# Exploring a nanobody interface, one variant at a time

The target is citrate lyase holo-[acyl-carrier protein] synthase from Ligilactobacillus.

Target sequence: MVSRLFATGQPQTIQDVLANKDRRAARQGELCSRFPEQTIVNLKLNIPGPIKNNPELQEMFNLGSQELLNRLLEGRADTLIWQNTWDEPTGDELFLVLDQDLMKVKQLTTKFEEEFELGRLFDADVLSQQTQDKPVSRSVLGLPSRKCFICSRPAKECARSRRHSVEDLQQAISLAWAQLKADN

Starting nanobody, numbered sequentially along the chain: QVQLVESGGGLVQAGGSLRLSCAASGFTGNPIMMAWYRQAPGKEREWVAAIIELNGLPRYADSVKGRFTISRDNAKNTVYLQMNSLKPEDTAVYYCNVRALDPYDETVDYWGQGTQVTVSA

Computed backbone of the complex, before any changes:
Amino acid sequence: MVSRLFATGQPQTIQDVLANKDRRAARQGELCSRFPEQTIVNLKLNIPGPIKNNPELQEMFNLGSQELLNRLLEGRADTLIWQNTWDEPTGDELFLVLDQDLMKVKQLTTKFEEEFELGRLFDADVLSQQTQDKPVSRSVLGLPSRKCFICSRPAKECARSRRHSVEDLQQAISLAWAQLKADN
Amino acid sequence: QVQLVESGGGLVQAGGSLRLSCAASGFTGNPIMMAWYRQAPGKEREWVAAIIELNGLPRYADSVKGRFTISRDNAKNTVYLQMNSLKPEDTAVYYCNVRALDPYDETVDYWGQGTQVTVSA
């Protein structure tokens, strides 16, 4: 149901989100140090509003993580070296360490973000020690910026101009989620 | 201690089938992957099939897709490899593998002793 997707959960403040961002960056750096010749993937939801996690959002995250794992590991499951998950009020996250070429992984994660029905709600960061422990931008593939979930404008431009309210974005996401569940 | 015991290998004619089993014991943590590898004489060991623990889904090497099926029985702590339409090229020692995190958060591969599969023309 549209309202149920954001109806429960612990509201998160900007300080909570920033603290989690710092923890994520530290974890990414740690993984790059431990696995200096490997590619790191960090998957999370990028959704509006203070509710970042609840049982329905966890189900959404799990469907996306299953789809991403299928794409990354098709014909090459032996390349999965390490994994871990976070279950936080700021959202679920998946960390993967892959024995795969960084640019090939970036191509696959970008296709996931573009082709999976809810893919635009996910950030699938790809990094390694060779990228200075920082996620690479899709621009390294010669691709345009991520599009807004509602319209065809770049997501950052759409957010900066406040073209859509948090409520409008949440409603659009809730509708897309309901459609995906009805189709499965 | 972690132990993996394979069984089900043997001699079979081309086109035949075999079902391998791998009984696991001694695990105290969560594995990240349970897999089958194989090694033919004079060749490098190669990955064949896996179950990814996070989502429970099977993955296959291209050389066995459509012919082999990996599955597990959690109650028996056992992983299976159903091998159909066997070819002489499938002749190898088959190894069960579990990839897991040890108590120090380091990745460790556990291996069985192997079971011989021989496919005659």

All structures and binding outcomes here are computed predictions, not measurements.

## 1. p.Pro31Ile

Problem: What does p.Pro31Ile do in the nanobody's CDR1?

Solution: Predicted affinity is essentially unchanged, so the starting design remains the incumbent. Neither proline nor isoleucine keeps in contact with the target, which probably explains the indifference.

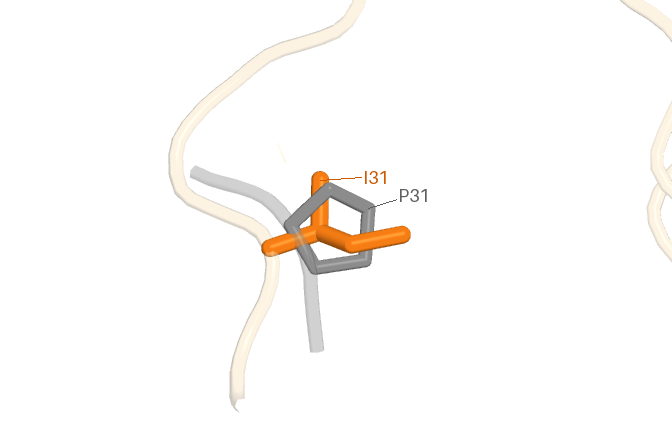
Position 31 in p.Pro31Ile, with the old side chain gray and the new one orange; target residues, blue in close-ups, are too distant to appear here. The close-ups each come from a single predicted structure, whose polar contacts are dashed; the text goes by what most predictions agree on, which may be fewer bonds.

## 2. p.Asn30Arg

Problem: How does a long, positive side chain fare next door, with p.Asn30Arg?

Solution: Predicted affinity increases, and this variant becomes the incumbent. Asn30 has no lasting target contact, while arginine just grazes the target's strand residues Gln83 and Asn84. Its reach may suit this polar patch, but such light contact hardly explains the gain.

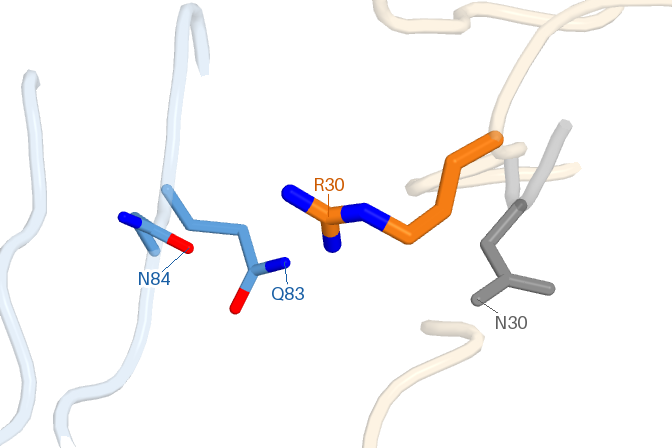
The p.Asn30Arg substitution beside target Gln83 and Asn84.

## 3. p.Arg99Trp

Problem: What happens when p.Arg99Trp puts an aromatic side chain in CDR3?

Solution: The variant is predicted to bind far more weakly and is dropped. Arg99 hydrogen-bonds to the backbone of target Asp78 and Leu80; with tryptophan, no reliable binding arrangement emerges. A rigid ring probably cannot reproduce the bonds that arginine's flexible side chain offers to backbone carbonyls.

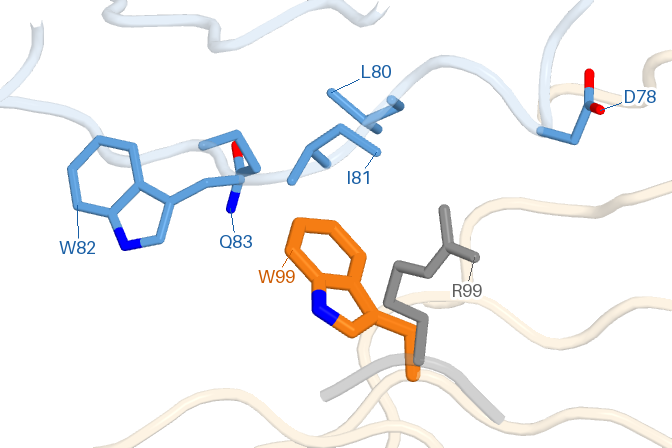
The p.Arg99Trp variant overlaid on the incumbent's pose, with target Asp78, Leu80, Ile81, Trp82 and Gln83.

## 4. p.Leu101Lys and p.Glu106Arg

Problem: What follows from making CDR3 more positive with p.Leu101Lys and p.Glu106Arg?

Solution: The pair is expected to help, and both join Arg30 in the incumbent. Lys101 rests against target Trp82, as leucine does, and adds a hydrogen bond to the backbone of target Gln83. Lysine plausibly suits this spot because it has a hydrocarbon stem and a polar tip.

Meanwhile, Glu106's salt bridge to target Arg34 gives way to a glancing contact from Arg106, and binder Ile32 trades target Trp82 for Leu80. Neither substitution can be credited alone.

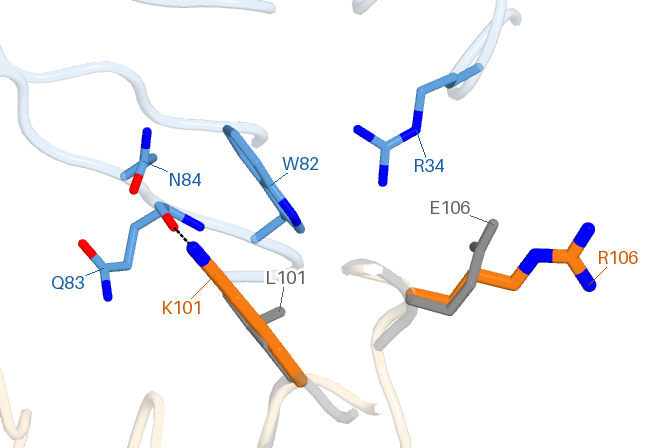
The p.Leu101Lys and p.Glu106Arg substitutions with target Arg34, Trp82, Gln83 and Asn84.

## 5. p.Glu53Lys

Problem: Does reversing a CDR2 charge with p.Glu53Lys matter?

Solution: Predicted affinity decreases sharply, and the incumbent stays. Glu53 has no persistent partner on the target, yet the lysine variant cannot be placed with confidence. The contacts do not explain this, though altered loop shape or charge balance might.

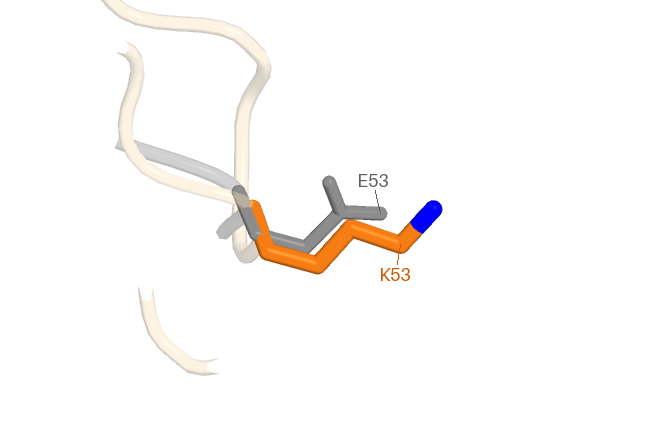
The p.Glu53Lys substitution, with no target residue near enough to draw.

## 6. p.Leu54Phe and p.Asp105Thr

Problem: How do p.Leu54Phe in CDR2 and p.Asp105Thr in CDR3 fare together?

Solution: Predicted affinity is much lower, and neither is kept. In the incumbent, Leu54 nestles against target Leu69 and Leu94, while Asp105 forms a salt bridge with target Arg34 and hydrogen-bonds to target Trp82. The variant gives no dependable complex. Phenylalanine may crowd the hydrophobic patch and threonine lacks the charge, so either or both could be responsible.

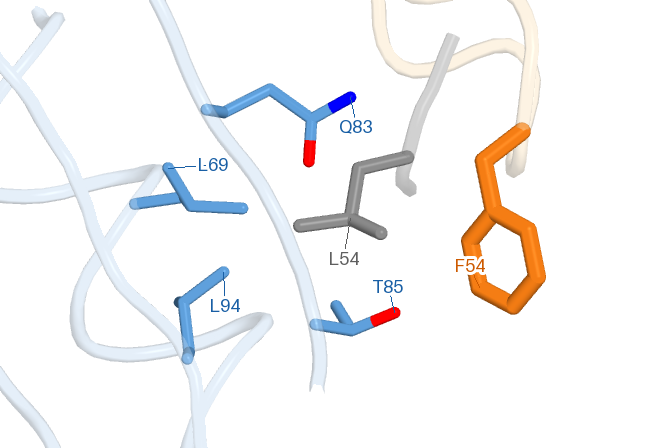
The p.Leu54Phe substitution overlaid on the incumbent's pose, near target Leu69, Gln83, Thr85 and Leu94.

## 7. p.Ala50Ser and p.Leu54Asp

Problem: What does a more polar CDR2, with p.Ala50Ser and p.Leu54Asp, do?

Solution: This pair is expected to hurt badly and is discarded. Ala50 only brushes target Ala77, whereas Leu54 lies against target Leu69 and Leu94. The variant's placement is uncertain. The cost of burying a charge among leucines is a plausible cause, although the serine's effect cannot be separated out.

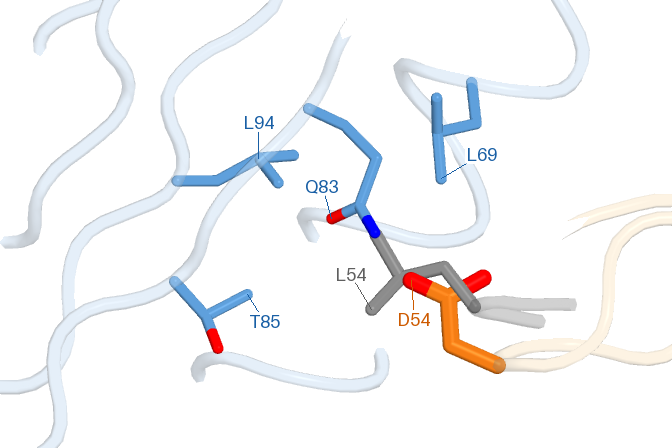
The p.Leu54Asp substitution superimposed on the incumbent's pose, with target Leu69, Gln83, Thr85 and Leu94.

## 8. p.Leu57Gln and p.Arg59Val

Problem: What is the effect of p.Leu57Gln with p.Arg59Val, further along CDR2?

Solution: Predicted affinity holds about level, and the incumbent is retained. Position 57 shifts its contact from target Gln66 to Asn70. Arg59 hydrogen-bonds to Asn70, forms a salt bridge with Glu74 and lies along Leu73 and Ala77, all on the target; valine keeps only Ala77. Those polar bonds may be worth little, or Gln57 may compensate.

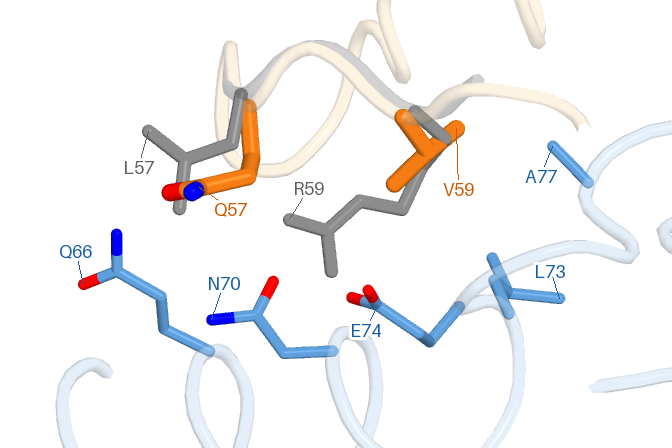
The p.Leu57Gln and p.Arg59Val substitutions with target Gln66, Asn70, Leu73, Glu74 and Ala77.

## 9. p.Arg59Thr

Problem: What if position 59 changes alone, through p.Arg59Thr?

Solution: The variant is predicted to bind about as tightly, so Arg59 stays. Threonine gives up target Asn70, Leu73 and Glu74, keeps Ala77 and hydrogen-bonds to the backbone of Gly75. Arginine's polar bonds may bring little net benefit because water competes for the same groups.

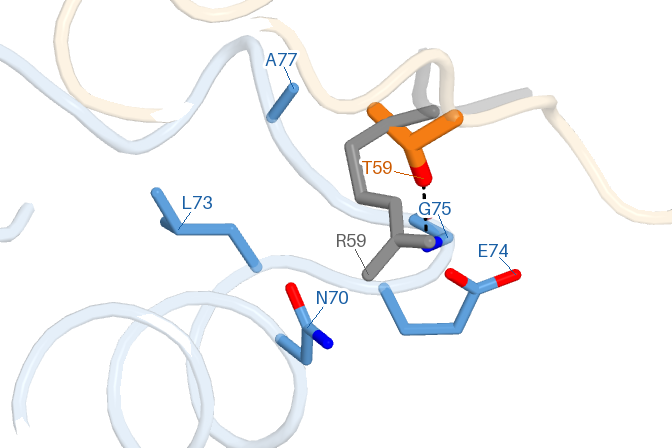
The p.Arg59Thr substitution among target Asn70, Leu73, Glu74, Gly75 and Ala77.

## 10. p.Asp105Glu

Problem: How does CDR3 respond to a longer acid, p.Asp105Glu?

Solution: Predicted affinity scarcely moves, and the substitution is not adopted. Glutamate loses aspartate's salt bridge to target Arg34 and its side-chain contacts with target Trp82, but its backbone still hydrogen-bonds to both. The backbone may therefore matter more here than the exact side-chain fit.

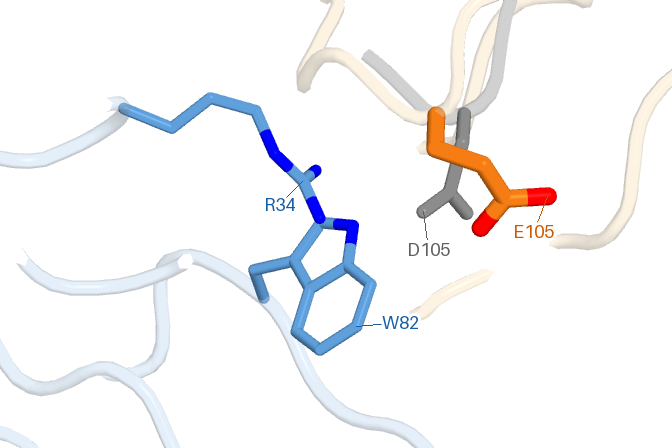
The p.Asp105Glu substitution beside target Arg34 and Trp82.

## 11. p.Asn55His

Problem: What comes of swapping a CDR2 amide for a ring with p.Asn55His?

Solution: The variant is predicted to bind more tightly and becomes the incumbent. Asn55 touches target Gln66 and Leu69 and hydrogen-bonds to Asn70. Histidine keeps Gln66 but turns toward an earlier stretch of that target helix, contacting Asn62 and hydrogen-bonding to Ser65. A ring that can both pack and form hydrogen bonds seems to suit this polar surface.

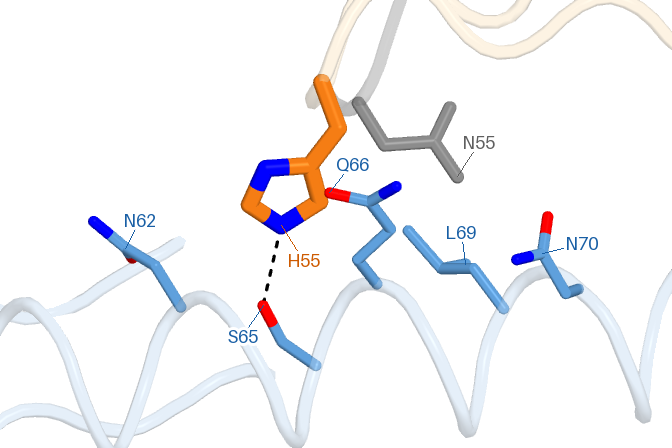
The p.Asn55His substitution with target Asn62, Ser65, Gln66, Leu69 and Asn70.

## 12. p.Arg99Tyr

Problem: How does a hydroxyl-bearing ring fare in CDR3, with p.Arg99Tyr?

Solution: Predicted affinity decreases steeply, so arginine is kept. As with tryptophan, no trustworthy pose appears. Tyrosine's hydroxyl is probably a poor replacement for arginine's grip on the backbone of target Asp78 and Leu80.

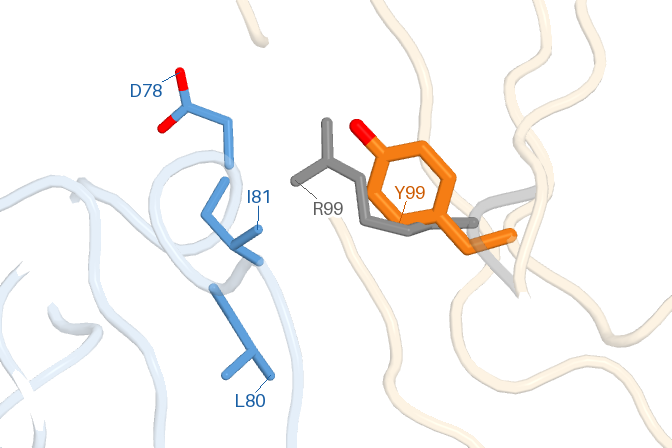
The p.Arg99Tyr variant overlaid on the incumbent's pose, with target Asp78, Leu80 and Ile81.

## 13. p.Arg59Leu

Problem: What does the hydrophobic substitution p.Arg59Leu do in CDR2?

Solution: Predicted affinity is similar, and the incumbent stands. Leucine preserves the packing against target Leu73 and Ala77 without arginine's bonds to Asn70 and Glu74, again suggesting that these are dispensable. Binder Leu57 also moves from target Gln66 to Asn70.

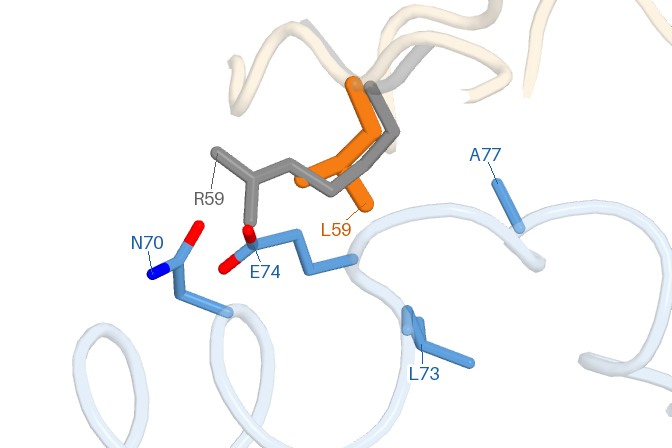
The p.Arg59Leu substitution near target Asn70, Leu73, Glu74 and Ala77.

## 14. p.Arg59Thr alongside His55

Problem: How does p.Arg59Thr behave now that the binder carries His55?

Solution: It is expected to be roughly neutral and is not carried forward. Of arginine's target partners, threonine retains only Ala77, this time without a bond to Gly75. Contact with target Ala77 is common to every side chain tried here.

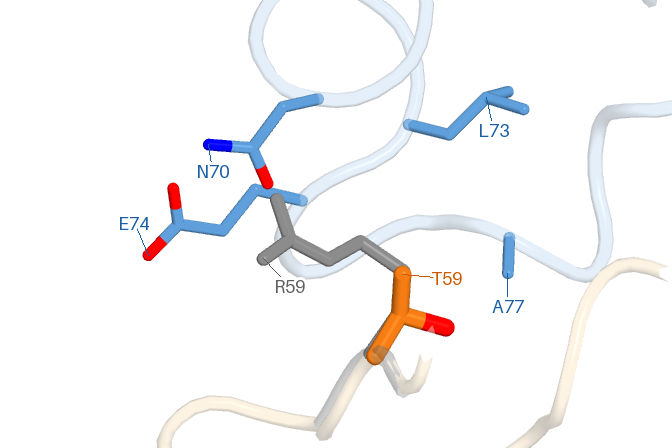
The p.Arg59Thr substitution with target Asn70, Leu73, Glu74 and Ala77.

## 15. p.Arg99Ile

Problem: What does a compact, branched side chain do in CDR3, with p.Arg99Ile?

Solution: Predicted affinity is far lower, and the incumbent remains. The nanobody adopts a different pose, where Ile99 meets target Phe35 and Ile81 and the bonds to the backbone of target Asp78 and Leu80 are gone. Since a smaller residue suffers as the aromatics do, losing arginine's chemistry is a likelier explanation than bulk alone.

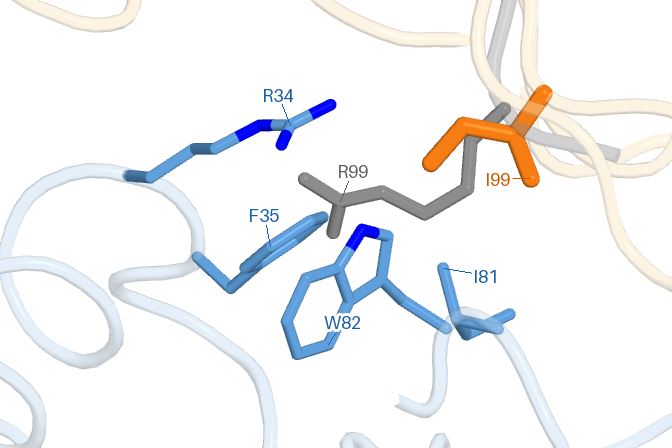
The p.Arg99Ile substitution, with the incumbent overlaid on the new pose, beside target Arg34, Phe35, Ile81 and Trp82.

## The resulting design

The best design combines p.Asn30Arg, p.Asn55His, p.Leu101Lys and p.Glu106Arg, and its predicted affinity is much higher than the starting nanobody's.

Final sequence: QVQLVESGGGLVQAGGSLRLSCAASGFTGRPIMMAWYRQAPGKEREWVAAIIELHGLPRYADSVKGRFTISRDNAKNTVYLQMNSLKPEDTAVYYCNVRAKDPYDRTVDYWGQGTQVTVSA

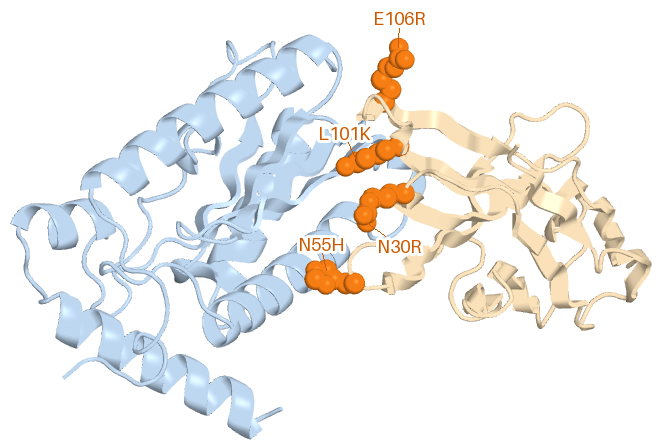
The final complex, with the target pale blue, the binder pale orange and side chains that differ from the start as orange spheres.

## What this target wants

The predictions most clearly favor arginine at binder position 99, bonding to the backbone of target Asp78 and Leu80. They also support keeping Leu54 against target Leu69, Thr85 and Leu94, though it is only ever changed in pairs. Binder Ile32, Met33, Trp47 and Ile52 supply further packing across the target's Leu73 to Leu80 stretch, but remain untested.

Around these, the predictions favor binder His55 against the polar helix, Arg30 in CDR1, and Lys101 together with Arg106, with the lysine lying on target Trp82 and reaching Gln83's backbone. Binder position 59 accepts arginine, threonine or leucine, all touching target Ala77. Binder position 105 accepts either acid, with its backbone bonded to target Arg34 and Trp82.

The binder changes that the predictions disfavor are aromatic or aliphatic replacements for Arg99, lysine in place of Glu53 despite its lack of steady contacts, and the pairs that put phenylalanine or aspartate at position 54.